A lysine on one strand of small ribosomal subunit protein uS17, from Phytoplasma australiense, is the most distinctive residue of this site: the starting nanobody rests aromatic rings against it and meets its charge with an aspartate. All structures and binding outcomes here are computed predictions, and none is measured.

Target sequence: MKRNSRKTFVGKVVSDKMQKTITVVVDIYKKDPLYGKRVRQSKKFHVHDEEQVAKIGNLVNFMETRPLSKTKKFRLLKVLSHGKESEVRHSGETK

Starting nanobody: QVQLQESGGGLVQAGGSLRLSCAVSGSLSSNYFMGWYRQAPGKQREFVASITSNGDTDYRDSVKGRFTISRDNAKNTVYLQMNSLKPEDTAVYYCNAFVIDGYYYGYSEDYWGQGTQVTVSS

Numbering runs sequentially along each chain, with no antibody scheme, and every edit is in the binder. The lysine is target K78. At the start, the binder's framework, CDR1 and CDR2 cover target K78 to G83, while CDR3 pairs its backbone with target N4 to V10 and reaches target Y29 and R38. This design is the first running best.

## Step 1: positions 59, 103 and 110

Y to F at position 59, Y to I at position 103 and D to E at position 110 are together predicted to destabilize the complex greatly. In the running best, binder Y59 only grazes target H82, Y103 contacts target Y29 and R38, and D110 forms salt bridges with target R6 and K78. Glutamate keeps the charge but may carry it too far out. The variant has no reliable pose, so the cause stays open.

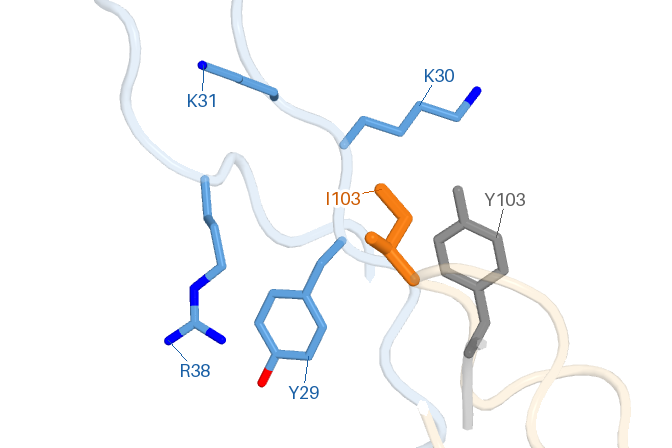
Y to I at position 103, with the old side chain gray, the new one orange and target Y29, K30, K31 and R38 blue. These views use one predicted model apiece and draw its polar contacts as dashes; the text counts only contacts that most of the models share.

## Step 2: positions 58, 106 and 108

The edits are D to N at position 58, G to A at position 106 and S to G at position 108, and they are predicted to destabilize the complex. Binder D58 in CDR2 hydrogen-bonds to the backbone of target H82 and G83, while G106 and S108 pair with the backbone of target T8 and R6. Glycine at 108 removes a hydroxyl that bonds to target T8 and may loosen the strand, but the new contacts cannot be placed with confidence.

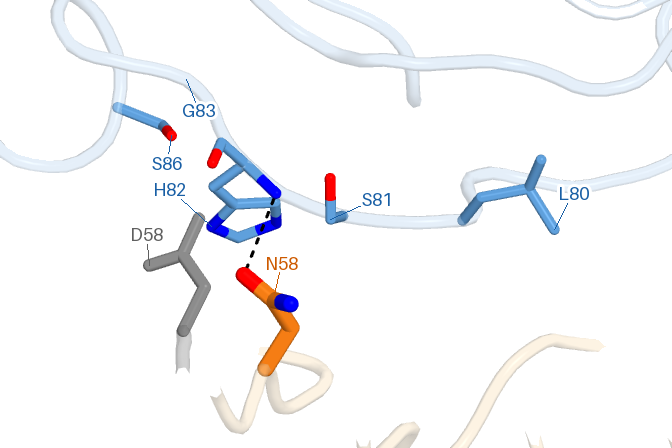
D to N at position 58, beside target L80, S81, H82 and G83.

## Step 3: positions 58, 98 and 107

Combining D to L at position 58, F to S at position 98 and Y to H at position 107 is predicted to destabilize the complex severely. Leucine cannot make the side-chain hydrogen bonds of binder D58. Serine puts a small polar group where F98 lies against target V10, N61, K78 and L80, and histidine shrinks the ring beside target R6 and K7. Any of these could contribute, and no dependable pose emerges.

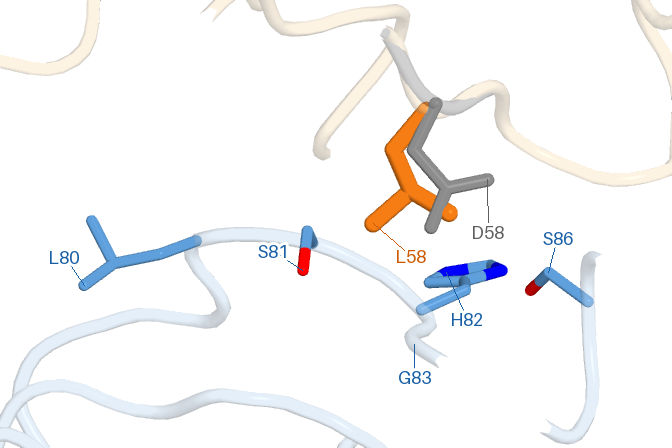
D to L at position 58, laid onto the earlier pose near target S81, H82 and G83.

## Step 4: position 103

On its own, Y to I at position 103 is predicted to destabilize the complex. This CDR3 tyrosine rests against target Y29 and R38 and hydrogen-bonds to the arginine. Isoleucine has neither ring nor hydroxyl, and the variant's placement is uncertain, which suggests that the starting pose draws on those contacts. The loss is smaller than in step 1, so the other edits there probably add harm.

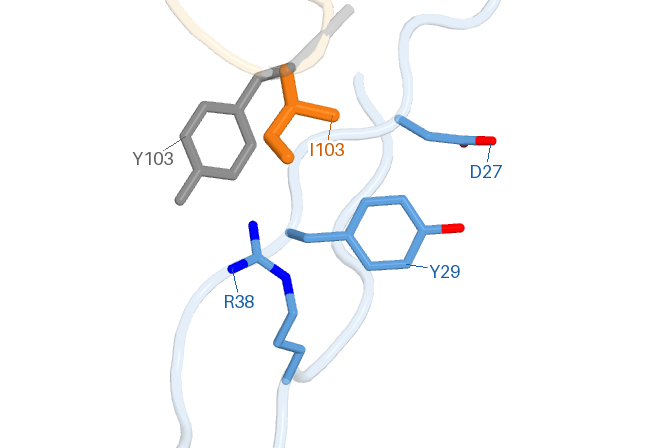
Y to I at position 103, with target D27, Y29 and R38.

## Step 5: positions 50, 58 and 111

This step makes S to P at position 50, D to S at position 58 and Y to F at position 111, and is predicted to destabilize the complex sharply. Binder S50 hydrogen-bonds to the backbone of target L80, D58 bonds just beyond it, and Y111 touches target N4. Proline removes the hydroxyl at 50 and may distort the binder's strand, though without a trustworthy pose it cannot be singled out.

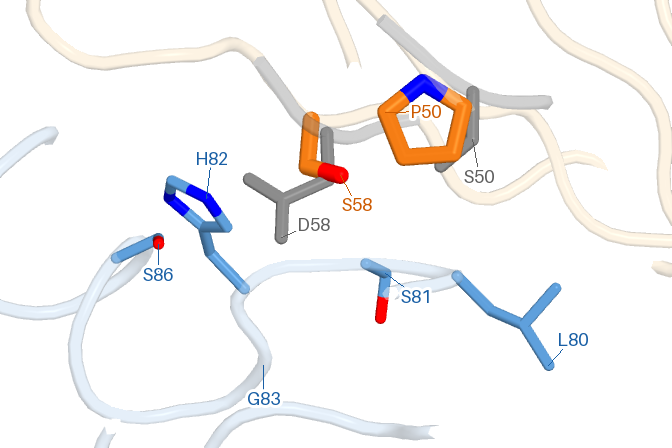
D to S at position 58 and S to P at position 50, laid onto the earlier pose by target L80 to G83.

## Step 6: positions 33, 103 and 107

F to N at position 33, Y to V at position 103 and Y to F at position 107 are predicted to destabilize the complex by a wide margin. Binder F33 in CDR1 covers target L59 and L80, a greasy patch that asparagine probably suits poorly. The ring facing target Y29 and R38 also goes, while position 107 loses only a hydroxyl. The resulting geometry is unresolved.

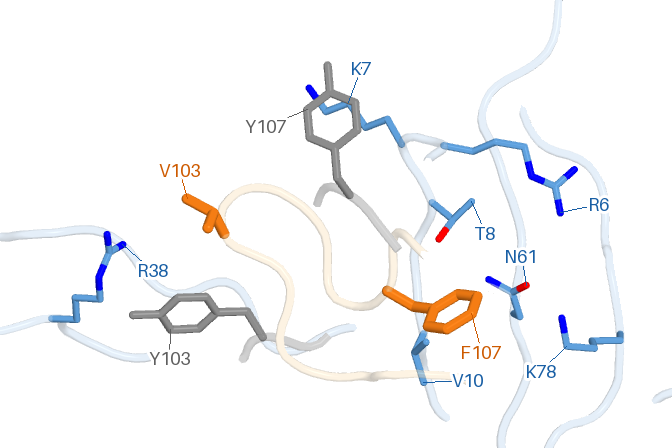
Y to F at position 107 and Y to V at position 103, laid onto the earlier pose with target R6, K7 and R38.

## Step 7: positions 105, 107 and 111

Together, Y to F at position 105, Y to D at position 107 and Y to A at position 111 are predicted to destabilize the complex greatly. Binder Y105 lies on target F9 and I28 and bonds to the backbone of target Y29, a bond phenylalanine cannot make. The other edits strip rings from beside target N4, R6 and K7. No reliable pose shows whether the aspartate finds those basic neighbours.

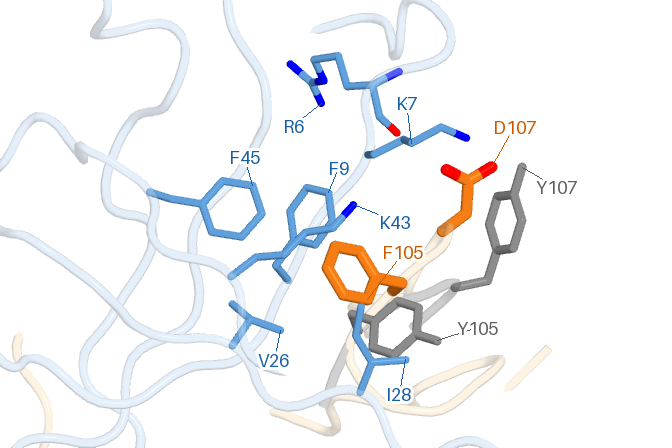
Y to F at position 105 and Y to D at position 107, near target R6, K7, F9 and I28.

## Step 8: position 33

F to M at position 33 is predicted to destabilize the complex severely. Methionine is still hydrophobic, yet the variant cannot be placed with confidence. Covering target L59 and L80 therefore seems to take a broad, rigid ring, a reading that also fits step 6.

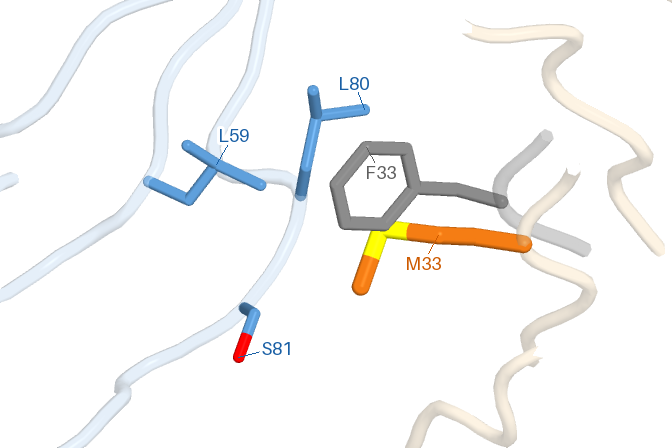
F to M at position 33, facing target L59, L80 and S81.

## Step 9: positions 96, 108 and 110

Changing N to Q at position 96, S to E at position 108 and D to M at position 110 is predicted to destabilize the complex heavily. Binder N96 only brushes target K78. Methionine cannot replace the salt bridges from D110 to target R6 and K78, and glutamate may crowd target T8. The new pose is too uncertain to test either idea, and the starting design remains the running best.

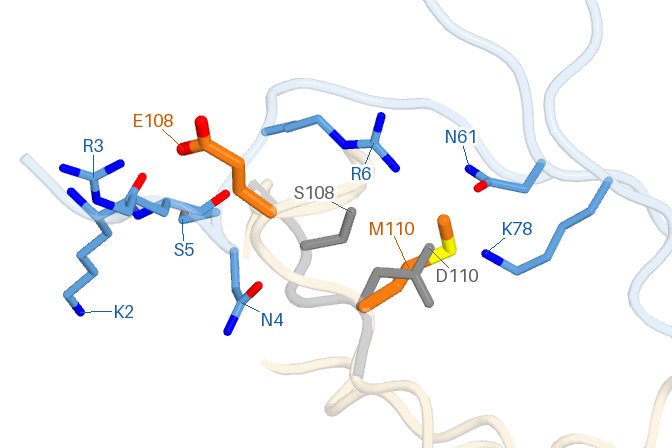
D to M at position 110 and S to E at position 108, laid onto the earlier pose near target R6, N61 and K78.

## Step 10: position 98

F to V at position 98 is predicted to stabilize the complex, and it is carried forward. Where the ring touches target V10, N61, K78 and L80, valine keeps only N61, and the pose shifts. Binder S108 gains backbone pairing with target T8, and Y107 settles on target F9, while Y103 gives up its hold on target Y29 and R38. The smaller side chain plausibly lets CDR3 lie better along the target strand, outweighing the lost packing.

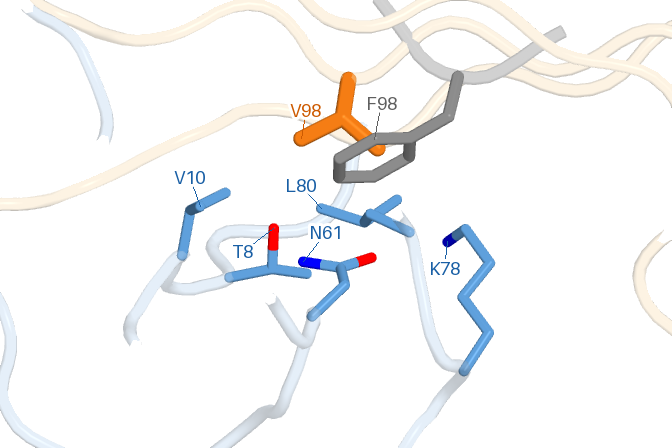
F to V at position 98, among target T8, V10, N61, K78 and L80.

## Step 11: positions 50, 103 and 108

S to T at position 50, Y to V at position 103 and S to T at position 108 are predicted to destabilize the complex relative to the new running best. Binder T50 keeps the bond to target L80 and adds packing, and position 103 is marginal before and after. T108 still bonds to target T8 and reaches N61, but loses backbone pairing with T8 and the bond to target F9. That weaker pairing is a likely cause, though it is not isolated.

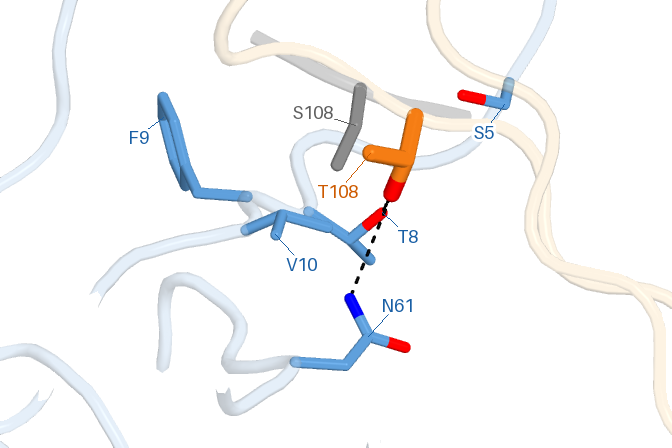
S to T at position 108, with target T8, F9 and N61.

## Step 12: position 110

The single edit D to Q at position 110 is predicted to destabilize the complex. Salt bridges to target R6 and K78 give way to a hydrogen bond with K78 alone. A neutral amide is apparently a poor substitute for a negative charge between these basic side chains.

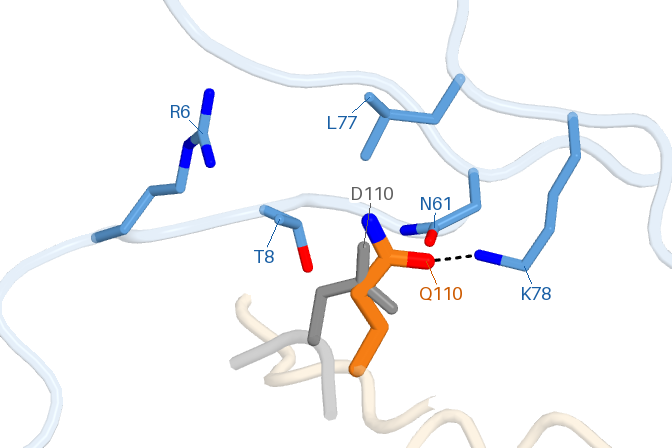
D to Q at position 110, beside target R6 and K78.

## Step 13: position 31

N to T at position 31, in CDR1, is predicted to destabilize the complex. Neither residue keeps a steady contact with the target, so the contacts do not explain this result.

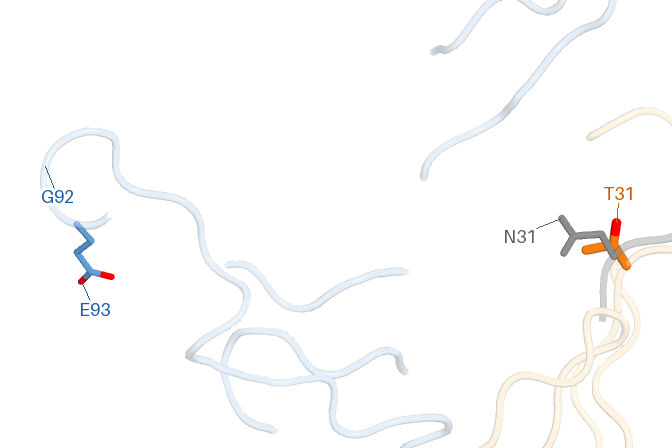
N to T at position 31, with target G92 and E93.

## Step 14: positions 50, 58 and 105

With S to D at position 50, D to G at position 58 and Y to G at position 105, predicted stability is about unchanged, and the edits are not kept. Binder D50 takes over hydrogen bonding to target H82 from D58, and G105 pairs with the backbone of target T8. The pose shifts, costing binder Y37 its bond to target V79, and binder N96 and W112 their packing against target K78. Gains and losses appear to cancel.

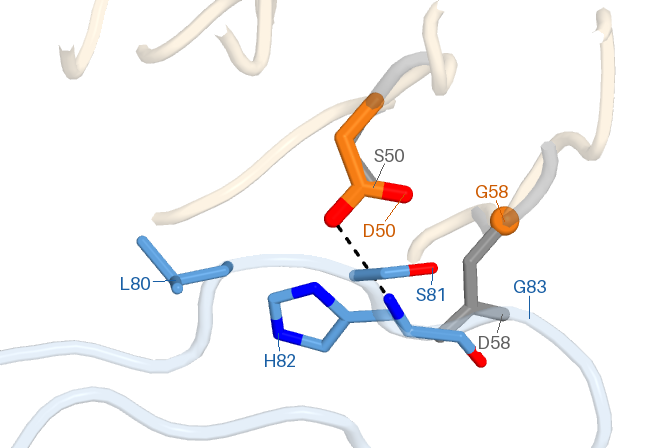
S to D at position 50 and D to G at position 58 near target L80 to G83, with the old binder laid onto the new pose.

## Step 15: positions 54, 99 and 105

The edits N to K at position 54, V to L at position 99 and Y to L at position 105 are predicted to stabilize the complex, and all join the running best. Positions 54 and 99 have no lasting target contact before or after. Binder L105 skims target F9, V26 and I28, where tyrosine skims only I28. Such light contacts neither explain the gain nor identify its source.

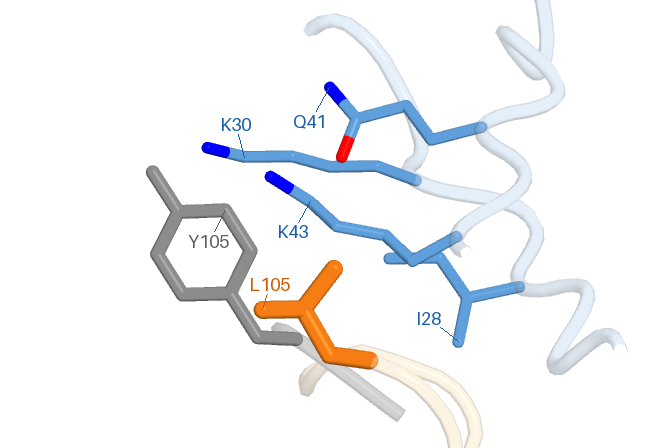
Y to L at position 105, near target I28, K30, Q41 and K43.

## Step 16: position 104

Y to G at position 104 is predicted to leave the complex about as stable as before, so the running best keeps tyrosine. The ring only grazes target I28, and glycine is similarly loose against target D27 to Y29. This side chain seems to contribute little in the current pose.

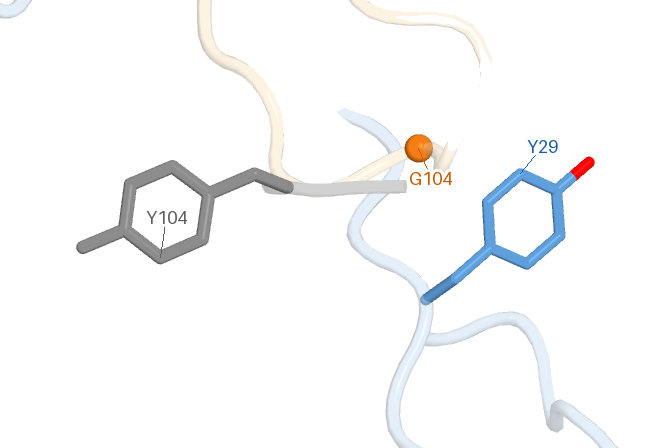
Y to G at position 104 near target Y29, with the old binder laid onto the new pose.

## Step 17: positions 98, 103 and 105

Taken together, V to N at position 98, Y to D at position 103 and L to Y at position 105 are predicted to destabilize the complex. Binder N98 hydrogen-bonds to target N61 and touches target L80, D103 has no steady partner, and Y105 stays peripheral. Binder F47 gains packing, D58 trades a bond to target H82 for one to G83, and S108 loses a bond to the backbone of target T8. Burying a polar amide at 98 may cost more than its bond returns, but the edits cannot be separated.

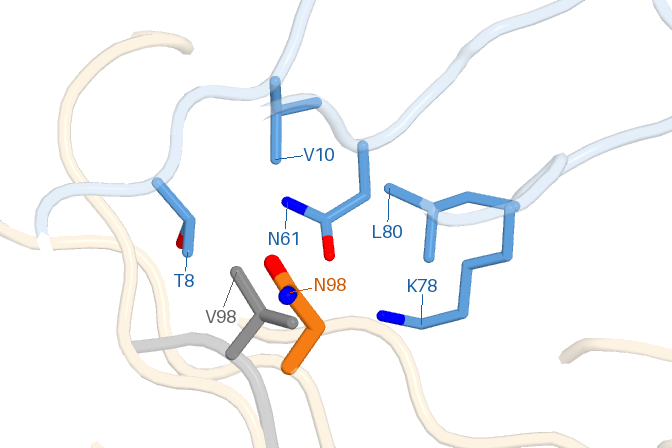
V to N at position 98, among target V10, N61, K78 and L80.

## Step 18: positions 102, 103 and 107

G to E at position 102, Y to G at position 103 and Y to P at position 107 are predicted to stabilize the complex and are kept. Unlike the glycine it replaces, binder E102 lies against target Y29 and forms a salt bridge with target R38. Position 103 stays marginal, and P107 rests on target F9 and I28 where tyrosine met target K7. Binder L105 now packs against target V10 and G11, and D110 pairs with the backbone of target R6. Both the charge pair and a better-seated loop may help.

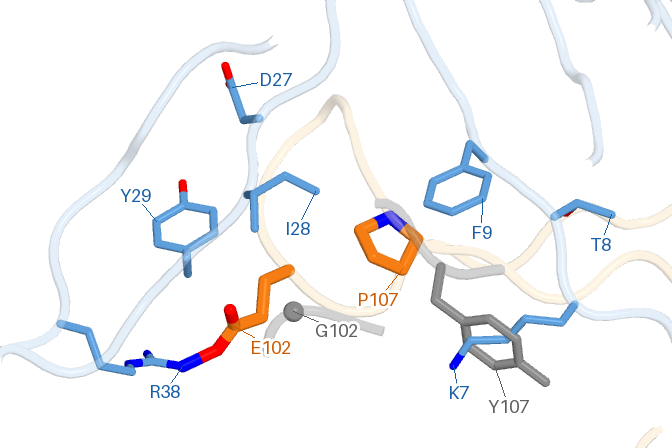
Y to P at position 107 and G to E at position 102, with target F9, I28, Y29 and R38.

## What the predictions favor

The overall best is the design from step 18: QVQLQESGGGLVQAGGSLRLSCAVSGSLSSNYFMGWYRQAPGKQREFVASITSKGDTDYRDSVKGRFTISRDNAKNTVYLQMNSLKPEDTAVYYCNAVLIDEGYLGPSEDYWGQGTQVTVSS

It carries K54, V98, L99, E102, G103, L105 and P107. Its complex is predicted to be far more stable than the starting one, with moderate confidence in the modelled interface.

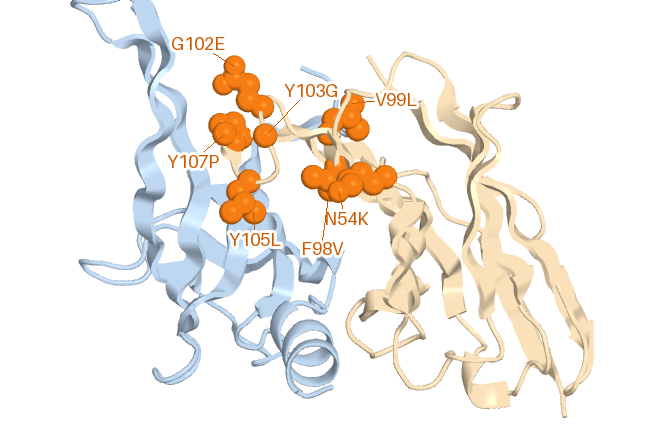
The whole final complex, with the target pale blue, the binder pale orange and side chains that differ from the start as orange spheres.

The predictions favor a CDR3 that pairs with the target's strand, with binder G106, S108 and D110 opposite target V10, T8 and R6. Single edits give the clearest preferences: an aromatic ring at 33 over target L59 and L80, a compact hydrophobic residue at 98 beside target N61, and aspartate at 110 between target R6 and K78.

Grouped edits suggest serine at 108, glutamate at 102 for target R38, and nonpolar leucine and proline at 105 and 107 for target F9 to G11 and I28. Binder Y37, S50 and D58 supply hydrogen bonds along target V79 to H82, although an aspartate at 50 may stand in for the one at 58. Rings at 103 and 104 appear dispensable once valine occupies 98.

The predictions argue against losing the ring at 33, neutralizing 110 or putting threonine at 31, and against a bulky ring at 98. More tentatively, they disfavor a polar residue at 98 and any replacement at 108 that disturbs the strand pairing.